# Side-chain choices in a minibinder for NTF2-related export protein

The surface covered by this 67-residue minibinder lies along the N-terminal helix of NTF2-related export protein from Euthyneura and extends onto nearby strands and loops. It presents a mixture of charged, polar and nonpolar side chains.

Target sequence: MLAEDIKAKSFQATIAAGEFSKLYFETFDKRRQAIIKMYQEKATLVWNGHYVSGADEIMKFFDKLPQSEYTVEGMDTQPILADTVSKGINSIIVTVFGKVKFKESEKKVPESKVFAQTFILSAHDNKWKIDSDNMRFMD

Starting binder sequence: SDPNAVLFQIGVNFPSGDTYADRLRALIAKLERFLESIKDKSGPDYESARARAENVLRLLREELAAV

A model of the two together, with the target as the first chain:
């Protein structure tokens, strides 16, 4: 049944988003150089309205950011089904909310910033990676 | 080789099945195979992945029991 199929895909997407979020922010905070492996080659980033195109350019942008400490406080996910085919998950939307501290100097207490971030994940060659990343500070 | 990346890929690769329960059983089976594949591995990354996979299994088994 289509409804039962959607229920299964929605539940699985929820599990996947939880594991994605933990992997992503741990990598970003502790192994920043490896984050490029999580992005599709032609992925896009919008960072506080600033557009960056392609995994290589995204990595260059992230390399300029200070060391971070992310704390995830909430997360929502939704599977996106193909318009013409509903045989599987074509994409997953993951929306994350929380706080982040960027350590800009040893003597300055980092300011905690509220953030919201939305990822679109898709599979290419049976490997799920980020197609789109939109991040914004909320304050 | 990162077991947490492998666990993520398991969670997003949607198993086929005729019913919701069949799909839950298939995902449970994939996670059980993952845990077997790392049963003799040690270190913080494997311990973390094992704990997380076991928690996901608990949630899936609870969901299956409610079907």
């Amino acid at each position: 049944m289509l409804a039962e199929d959607i229920k299964a895909k929605s539940f699985q997407a929820t599990i996947a988003a939880g594991e994605f979020s933990k992997l992503y922010f741990e990598t970003f905070d502790k192994r920043r150089q490896a984050i490029i492996k999580m992005y599709q080659e032609k992925a896009t980033l919008v960072w506080n309205g600033h557009y960056v195109s392609g995994a290589d350019e995204i990595m260059k942008f992230f390399d300029k950011l200070p060391q971070s400490e992310y704390t995830v406080e909430g997360m929502d996910t939704q599977p996106i089904l193909a318009d013409t085919v509903s045989k599987g998950i074509n994409s997953i939307i993951v929306t994350v909310f929380g706080k982040v501290k960027f350590k800009e100097s040893e003597k300055k207490v980092p300011e905690s910033k509220v953030f919201a971030q939305t990822f679109i994940l898709s599979a290419h060659d049976n490997k799920w990676k980020i197609d789109s990343d939109n991040m914004r500070f909320m304050d | 080789s990162d077991p947490n990346a492998v666990l993520f890929q398991i969670g997003v690769n949607f198993p086929s099945g005729d019913t919701y329960a069949d799909r839950l059983r298939a995902l449970i089976a994939k996670l059980e195979r993952f845990l077997e594949s790392i049963k003799d591995k040690s270190g913080p990354d494997y311990e973390s992945a094992r704990a997380r996979a076991e928690n996901v299994l608990r949630l899936l088994r609870e969901e299956l029991a409610a079907v």

All structures and binding outcomes here are computational estimates, and none has been measured. Each candidate makes one mutation in the parent, the best design up to that point, beginning with the starting binder.

## Candidate 1

What does aspartate in place of Gln9 do in the binder's first helix?

It is predicted to leave binding about the same, so the parent stays. The mutation shortens a polar side chain and adds a negative charge, but neither design is placed on the target reliably enough to assign contacts.

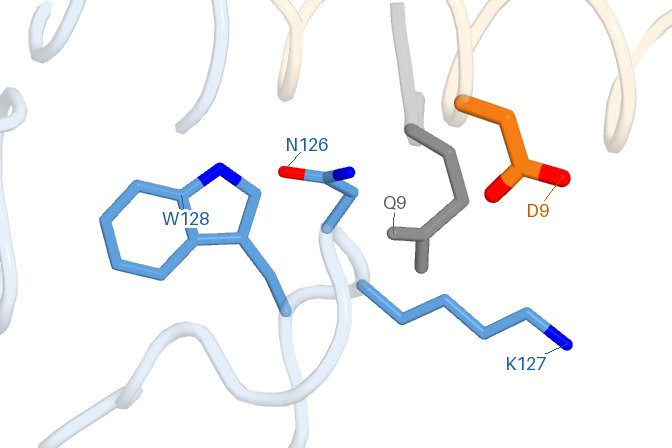
Aspartate (orange) in place of Gln9 (gray), with target Asn126, Lys127 and Trp128 in blue. These views use one predicted model apiece and draw its polar contacts as dashes; the text follows the consensus of the predictions, so the two can differ.

## Candidate 2

How does the binder fare with tyrosine in place of Arg52, in its third helix?

The mutation is expected to reduce affinity and is dropped. An aromatic ring replaces a flexible, positively charged group. With both binding modes uncertain, no particular contact explains the loss.

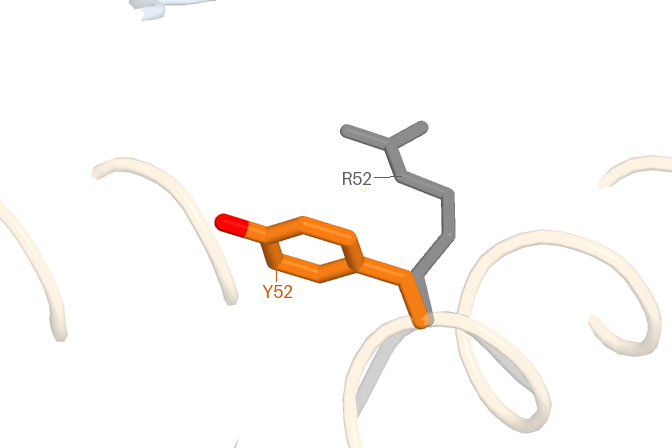
Tyrosine in place of Arg52, with the parent overlaid on the new pose and no target residue close enough to show.

## Candidate 3

What follows from phenylalanine in place of Leu59, also in the third helix?

It is predicted to impair binding, and leucine remains. Both residues are hydrophobic, so the ring's size or shape may be responsible, though neither model gives dependable contacts.

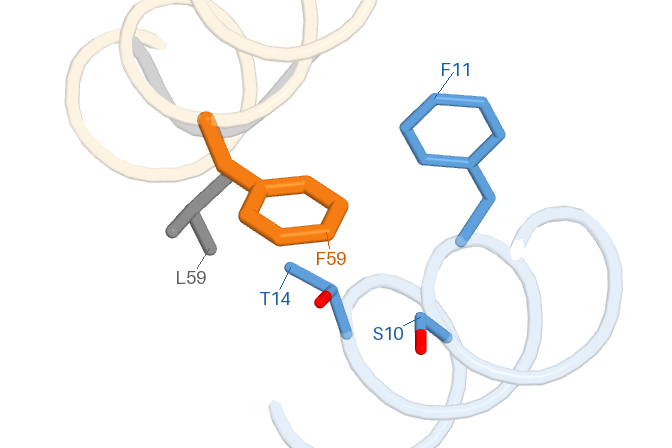
Phenylalanine in place of Leu59, parent overlaid, with target Ser10, Phe11 and Thr14.

## Candidate 4

What happens with glutamine in place of Leu7 in the binder's first helix?

Reduced affinity is expected, so the parent is kept. A polar amide could weaken hydrophobic packing, but the interface is unresolved before and after.

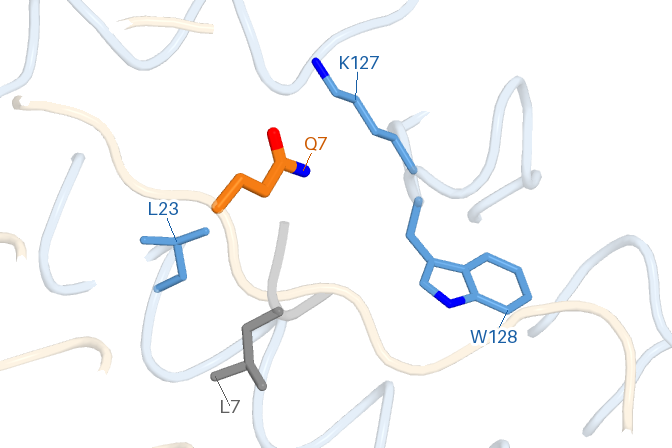
Glutamine in place of Leu7, parent overlaid, with target Leu23, Lys127 and Trp128.

## Candidate 5

How does threonine in place of the binder's Arg52 compare with the parent?

This mutation is predicted to impair binding and is set aside. Like tyrosine, threonine lacks arginine's positive charge and flexible reach. That suggests a shared cause, although no trustworthy pose confirms it.

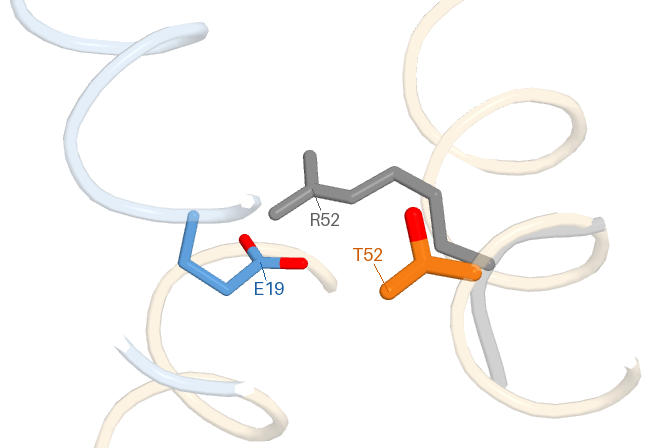
Threonine in place of Arg52, parent overlaid, with target Glu19.

## Candidate 6

What is the effect of methionine in place of the binder's Gln9?

The prediction is impaired binding, and glutamine stays. Since aspartate is tolerated and nonpolar methionine is not, the position may prefer a polar group. Its contacts remain uncertain.

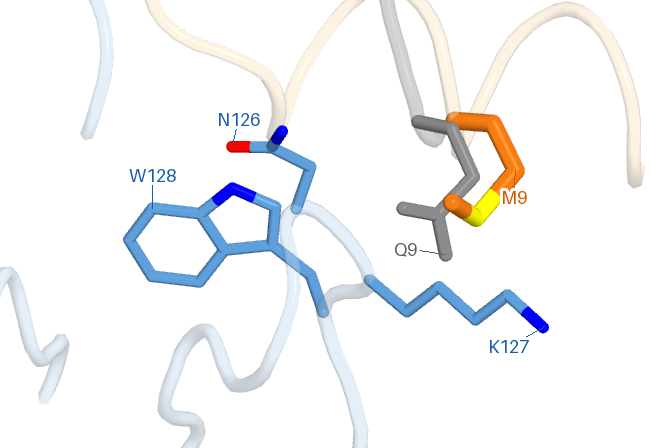
Methionine in place of Gln9, with target Asn126, Lys127 and Trp128.

## Candidate 7

How does phenylalanine in place of Leu24 suit the binder's second helix?

It is expected to reduce affinity and is not kept. The larger, flatter side chain may fit less well, but neither design docks convincingly enough to show where.

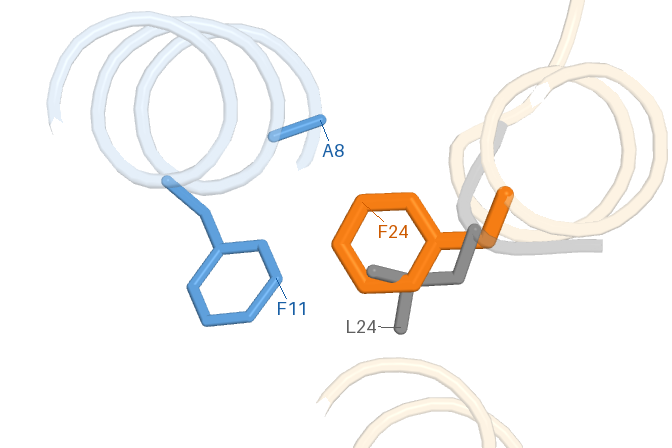
Phenylalanine in place of Leu24, with target Ala8 and Phe11.

## Candidate 8

What about valine in place of Asn13, in the loop after the binder's first helix?

Valine is predicted to impair binding, so asparagine remains. There are no reliable contacts to compare. One possibility is that branched valine resists a backbone shape that asparagine adopts easily.

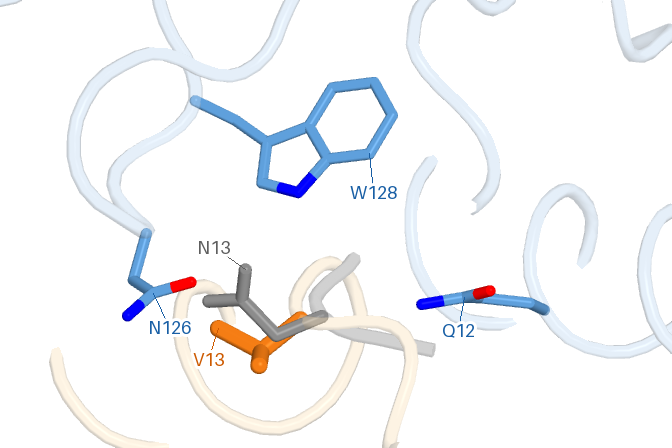
Valine in place of Asn13, with target Gln12, Asn126 and Trp128.

## Candidate 9

What comes of lysine in place of Phe8 in the binder's first helix?

Affinity is expected to fall, and the parent stands. Trading an aromatic ring for a charged chain plausibly costs packing surface, though both poses are too uncertain to tell.

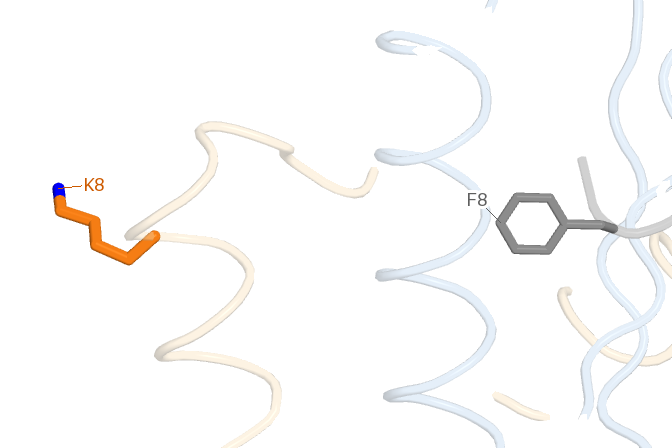
Lysine in place of Phe8, parent overlaid, with no target residue near enough to draw.

## Candidate 10

What does reversing a charge do, with glutamate in place of the binder's Arg52?

The reversal is predicted to impair binding and is discarded, again without a settled pose. Aromatic, small polar and acidic replacements all trail arginine, which suggests that its positive charge matters.

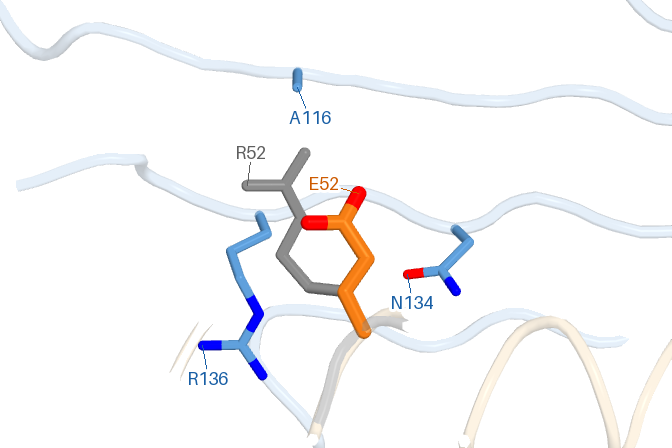
Glutamate in place of Arg52, parent overlaid, with target Ala116, Asn134 and Arg136.

## Candidate 11

How does the binder respond to lysine in place of Leu24?

Lysine is expected to reduce affinity, so leucine is retained. Contacts offer no explanation, but this result and the one for phenylalanine point to a preference for a medium-sized aliphatic residue.

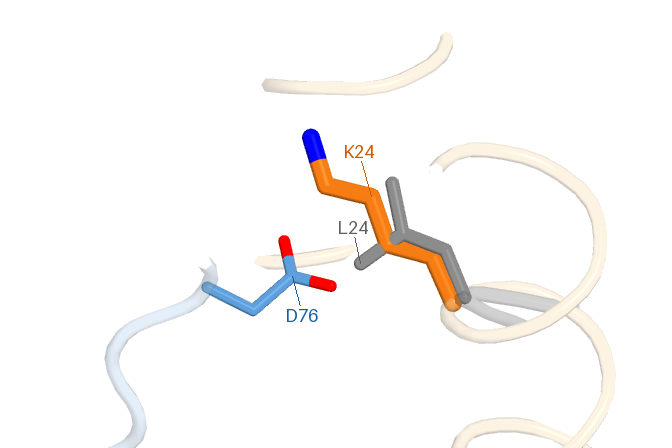
Lysine in place of Leu24, parent overlaid, with target Asp76.

## Candidate 12

What results from lysine in place of Tyr20 in the binder's second helix?

Impaired binding is predicted, and tyrosine stays. The loss of its broad ring may be the cause, but neither complex is well enough defined to say.

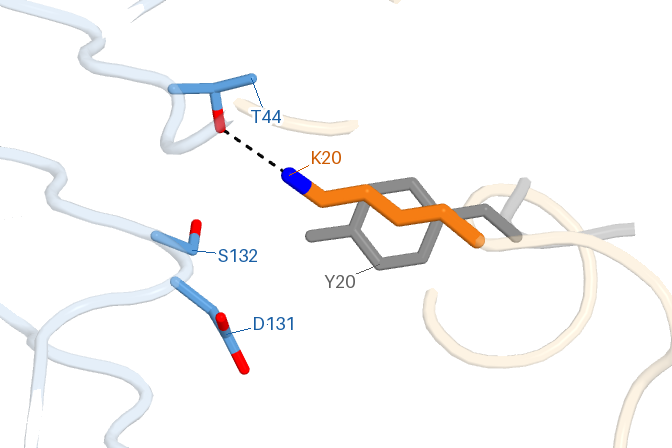
Lysine in place of Tyr20, parent overlaid, with target Thr44, Asp131 and Ser132.

## Candidate 13

What does alanine in place of Leu60 do in the binder's third helix?

It is predicted to improve binding, and this candidate becomes the parent. The previously uncertain placement is now well defined, with Ala60 just grazing target Phe11. So light a contact suggests that the benefit comes from removing bulk, perhaps making room for the target's ring.

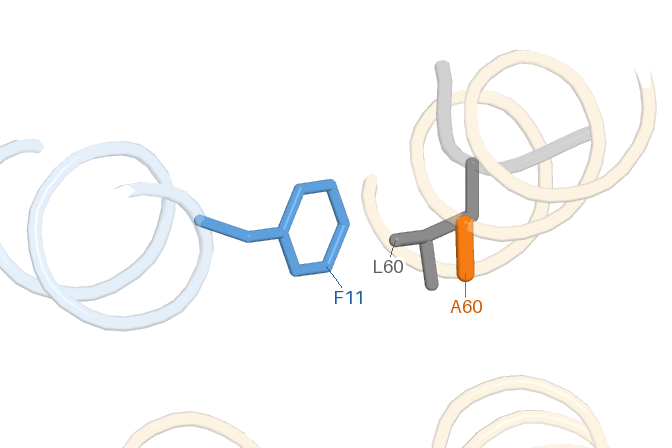
Alanine in place of Leu60, with target Phe11.

## Candidate 14

How does this parent fare with arginine in place of Leu24?

The mutation is expected to reduce affinity and is dropped. Leu24 rests against target Phe11 in the parent, whereas the arginine variant has no reliable pose. Close nonpolar packing here would explain why two charged residues and the bulkier phenylalanine all fall short of leucine.

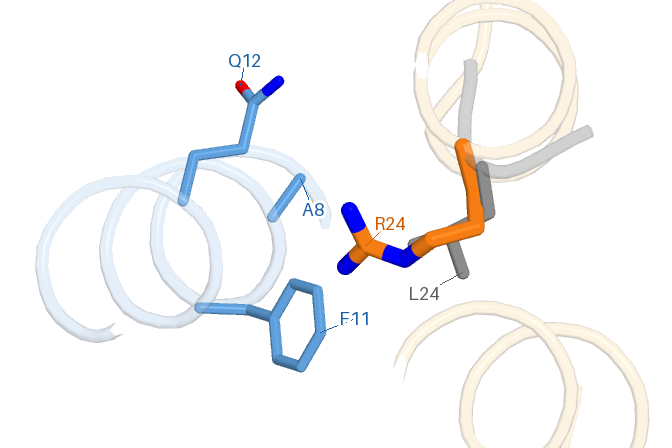
Arginine in place of Leu24, with target Ala8, Phe11 and Gln12.

## Candidate 15

What follows from glutamine in place of Val12 in the binder's first helix?

It is predicted to improve binding greatly and is carried forward with Ala60. Valine lies against target Ala16 and Trp128 and makes a backbone hydrogen bond to target Gln12. The new glutamine instead hydrogen-bonds to the backbone of Ile89 in a target loop.

Other contacts change too. Binder Phe8 leaves target Glu19 and Phe20 for Ala123 and Asn126, and binder Ala5 also meets Asn126. The salt bridge from binder Asp2 to target Arg31 is lost. Glutamine's directional bond, which valine's side chain cannot make, may anchor the helix in this arrangement.

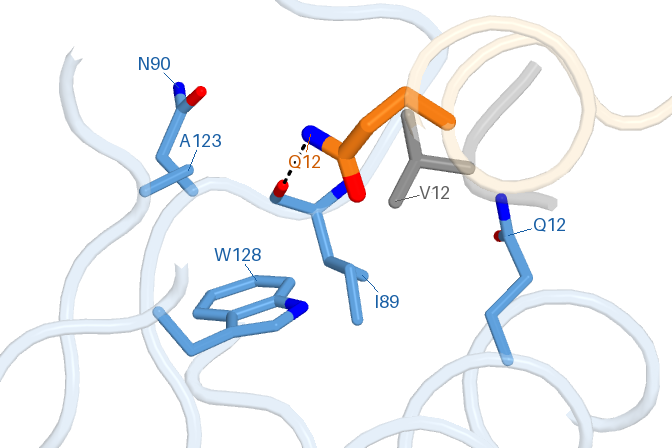
Glutamine in place of Val12, parent overlaid, with target Gln12, Ile89, Asn90, Ala123 and Trp128.

## Candidate 16

What is the effect of glycine in place of Asp18, in the loop before the binder's second helix?

Glycine is expected to enhance affinity and joins the parent. Aspartate has no consistent target contact, while glycine brushes target Glu4, and binder Arg23 now lies against that glutamate as well. Removing a negative charge near an acidic residue may help, as may a more flexible loop.

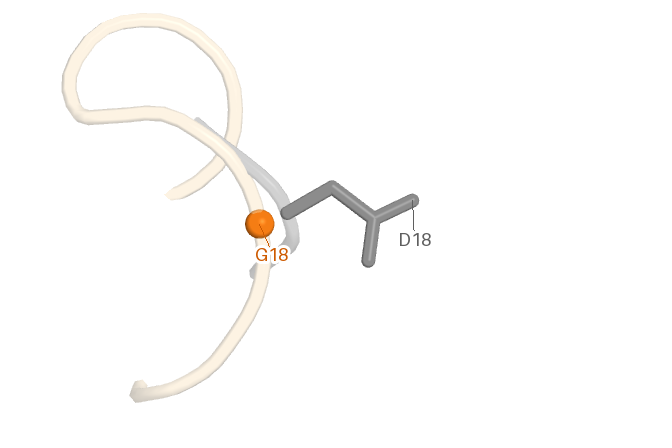
Glycine in place of Asp18, with no target residue close enough to show.

## Candidate 17

What happens with phenylalanine in place of the binder's Gln12?

It is predicted to impair binding severely, so glutamine stays. Glutamine's hydrogen bonds to target Gln12 and the Ile89 backbone give way to backbone bonds with target Gln12 and Trp128, and the ring nestles against Ala16, Phe20, Ile92, Leu121 and Trp128.

The binder shifts. Its Phe8 moves from target Ala123 and Asn126 to Phe20 and Leu23, its Ala5 loses Asn126, and its Gln9 bonds to the Trp128 backbone. The added hydrophobic contact apparently cannot make up for the arrangement that glutamine supports.

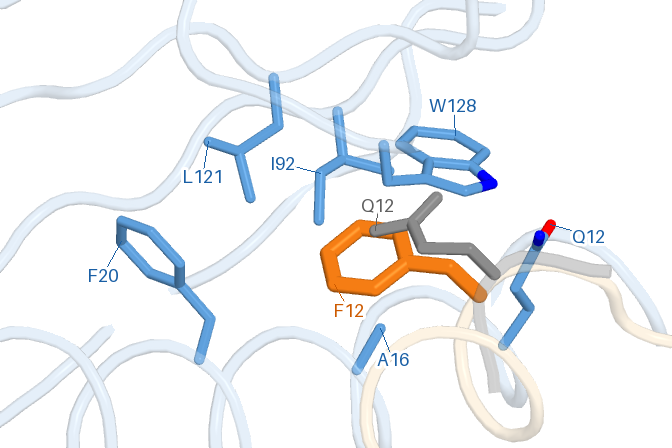
Phenylalanine in place of binder Gln12, parent overlaid, with target Gln12, Ala16, Phe20, Ile92, Leu121 and Trp128.

## Candidate 18

How does leucine in place of the binder's Phe8 compare with the parent?

A large reduction in affinity is expected, and phenylalanine is kept. Its ring sits against target Ala123, Asn126, Lys127 and Trp128, whereas leucine meets Glu19 in a shifted pose.

Binder Ala5 and Gln9 lose their hold on target Asn126, and binder Arg23 loses its packing against Glu4. In exchange, binder Gln12 gains a backbone hydrogen bond to target Gln12 and contact with Trp128, while binder Tyr20 leans on Glu4. Since lysine also fares poorly at position 8, the aromatic shape seems to matter beyond hydrophobicity alone.

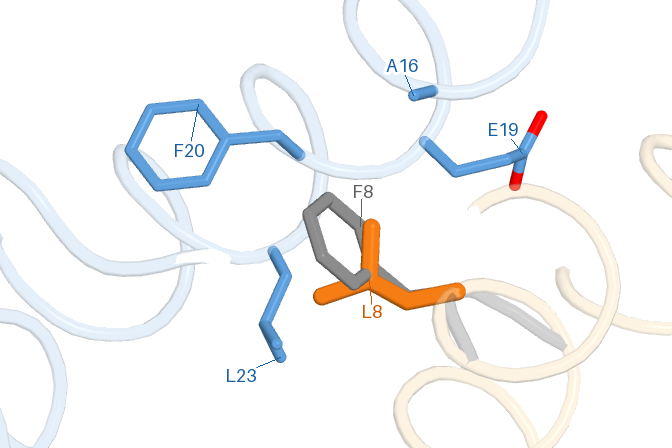
Leucine in place of Phe8, parent overlaid, with target Ala16, Glu19, Phe20 and Leu23.

## What the predictions favor

Candidate 16 is the best design overall. It combines Gln12, Gly18 and Ala60, which together are predicted to improve binding greatly over the start.

Final binder sequence: SDPNAVLFQIGQNFPSGGTYADRLRALIAKLERFLESIKDKSGPDYESARARAENVLRLAREELAAV

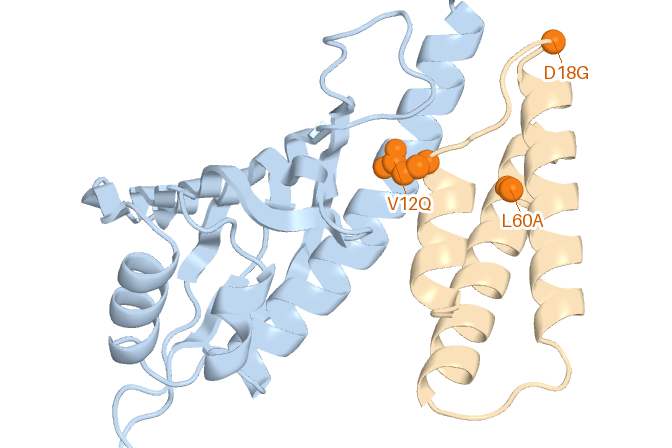
The final complex, with the target pale blue, the binder pale orange and the side chains that differ from the start as orange spheres.

In this confidently modelled interface, the predictions favor an aromatic ring at binder position 8, against target Ala123 and Asn126 through Trp128. At position 12 they favor a glutamine that bonds to target Gln12 and the Ile89 backbone. Small Ala5 and polar Gln9 support these by engaging target Asn126.

Along the target's helix, they favor a nonpolar center with charged edges. Binder Phe14, Leu24, Ala60 and Glu63 surround target Phe11, while binder Val56 and Leu59 cover Ile15. Binder Tyr20 lies against target Lys7 and Ala8. At either end, binder Arg23 and Arg52 form salt bridges with target Asp5 and Glu19, respectively, and glycine is preferred to aspartate at binder position 18, near Glu4.

The predictions argue against hydrophobic residues at binder position 12, extra bulk at 24, 59 or 60, charge at 24, and giving up Phe8, Tyr20 or Arg52. The lessons for positions 20, 52 and 59 are less secure, because those mutations are tested only in a parent whose placement is uncertain.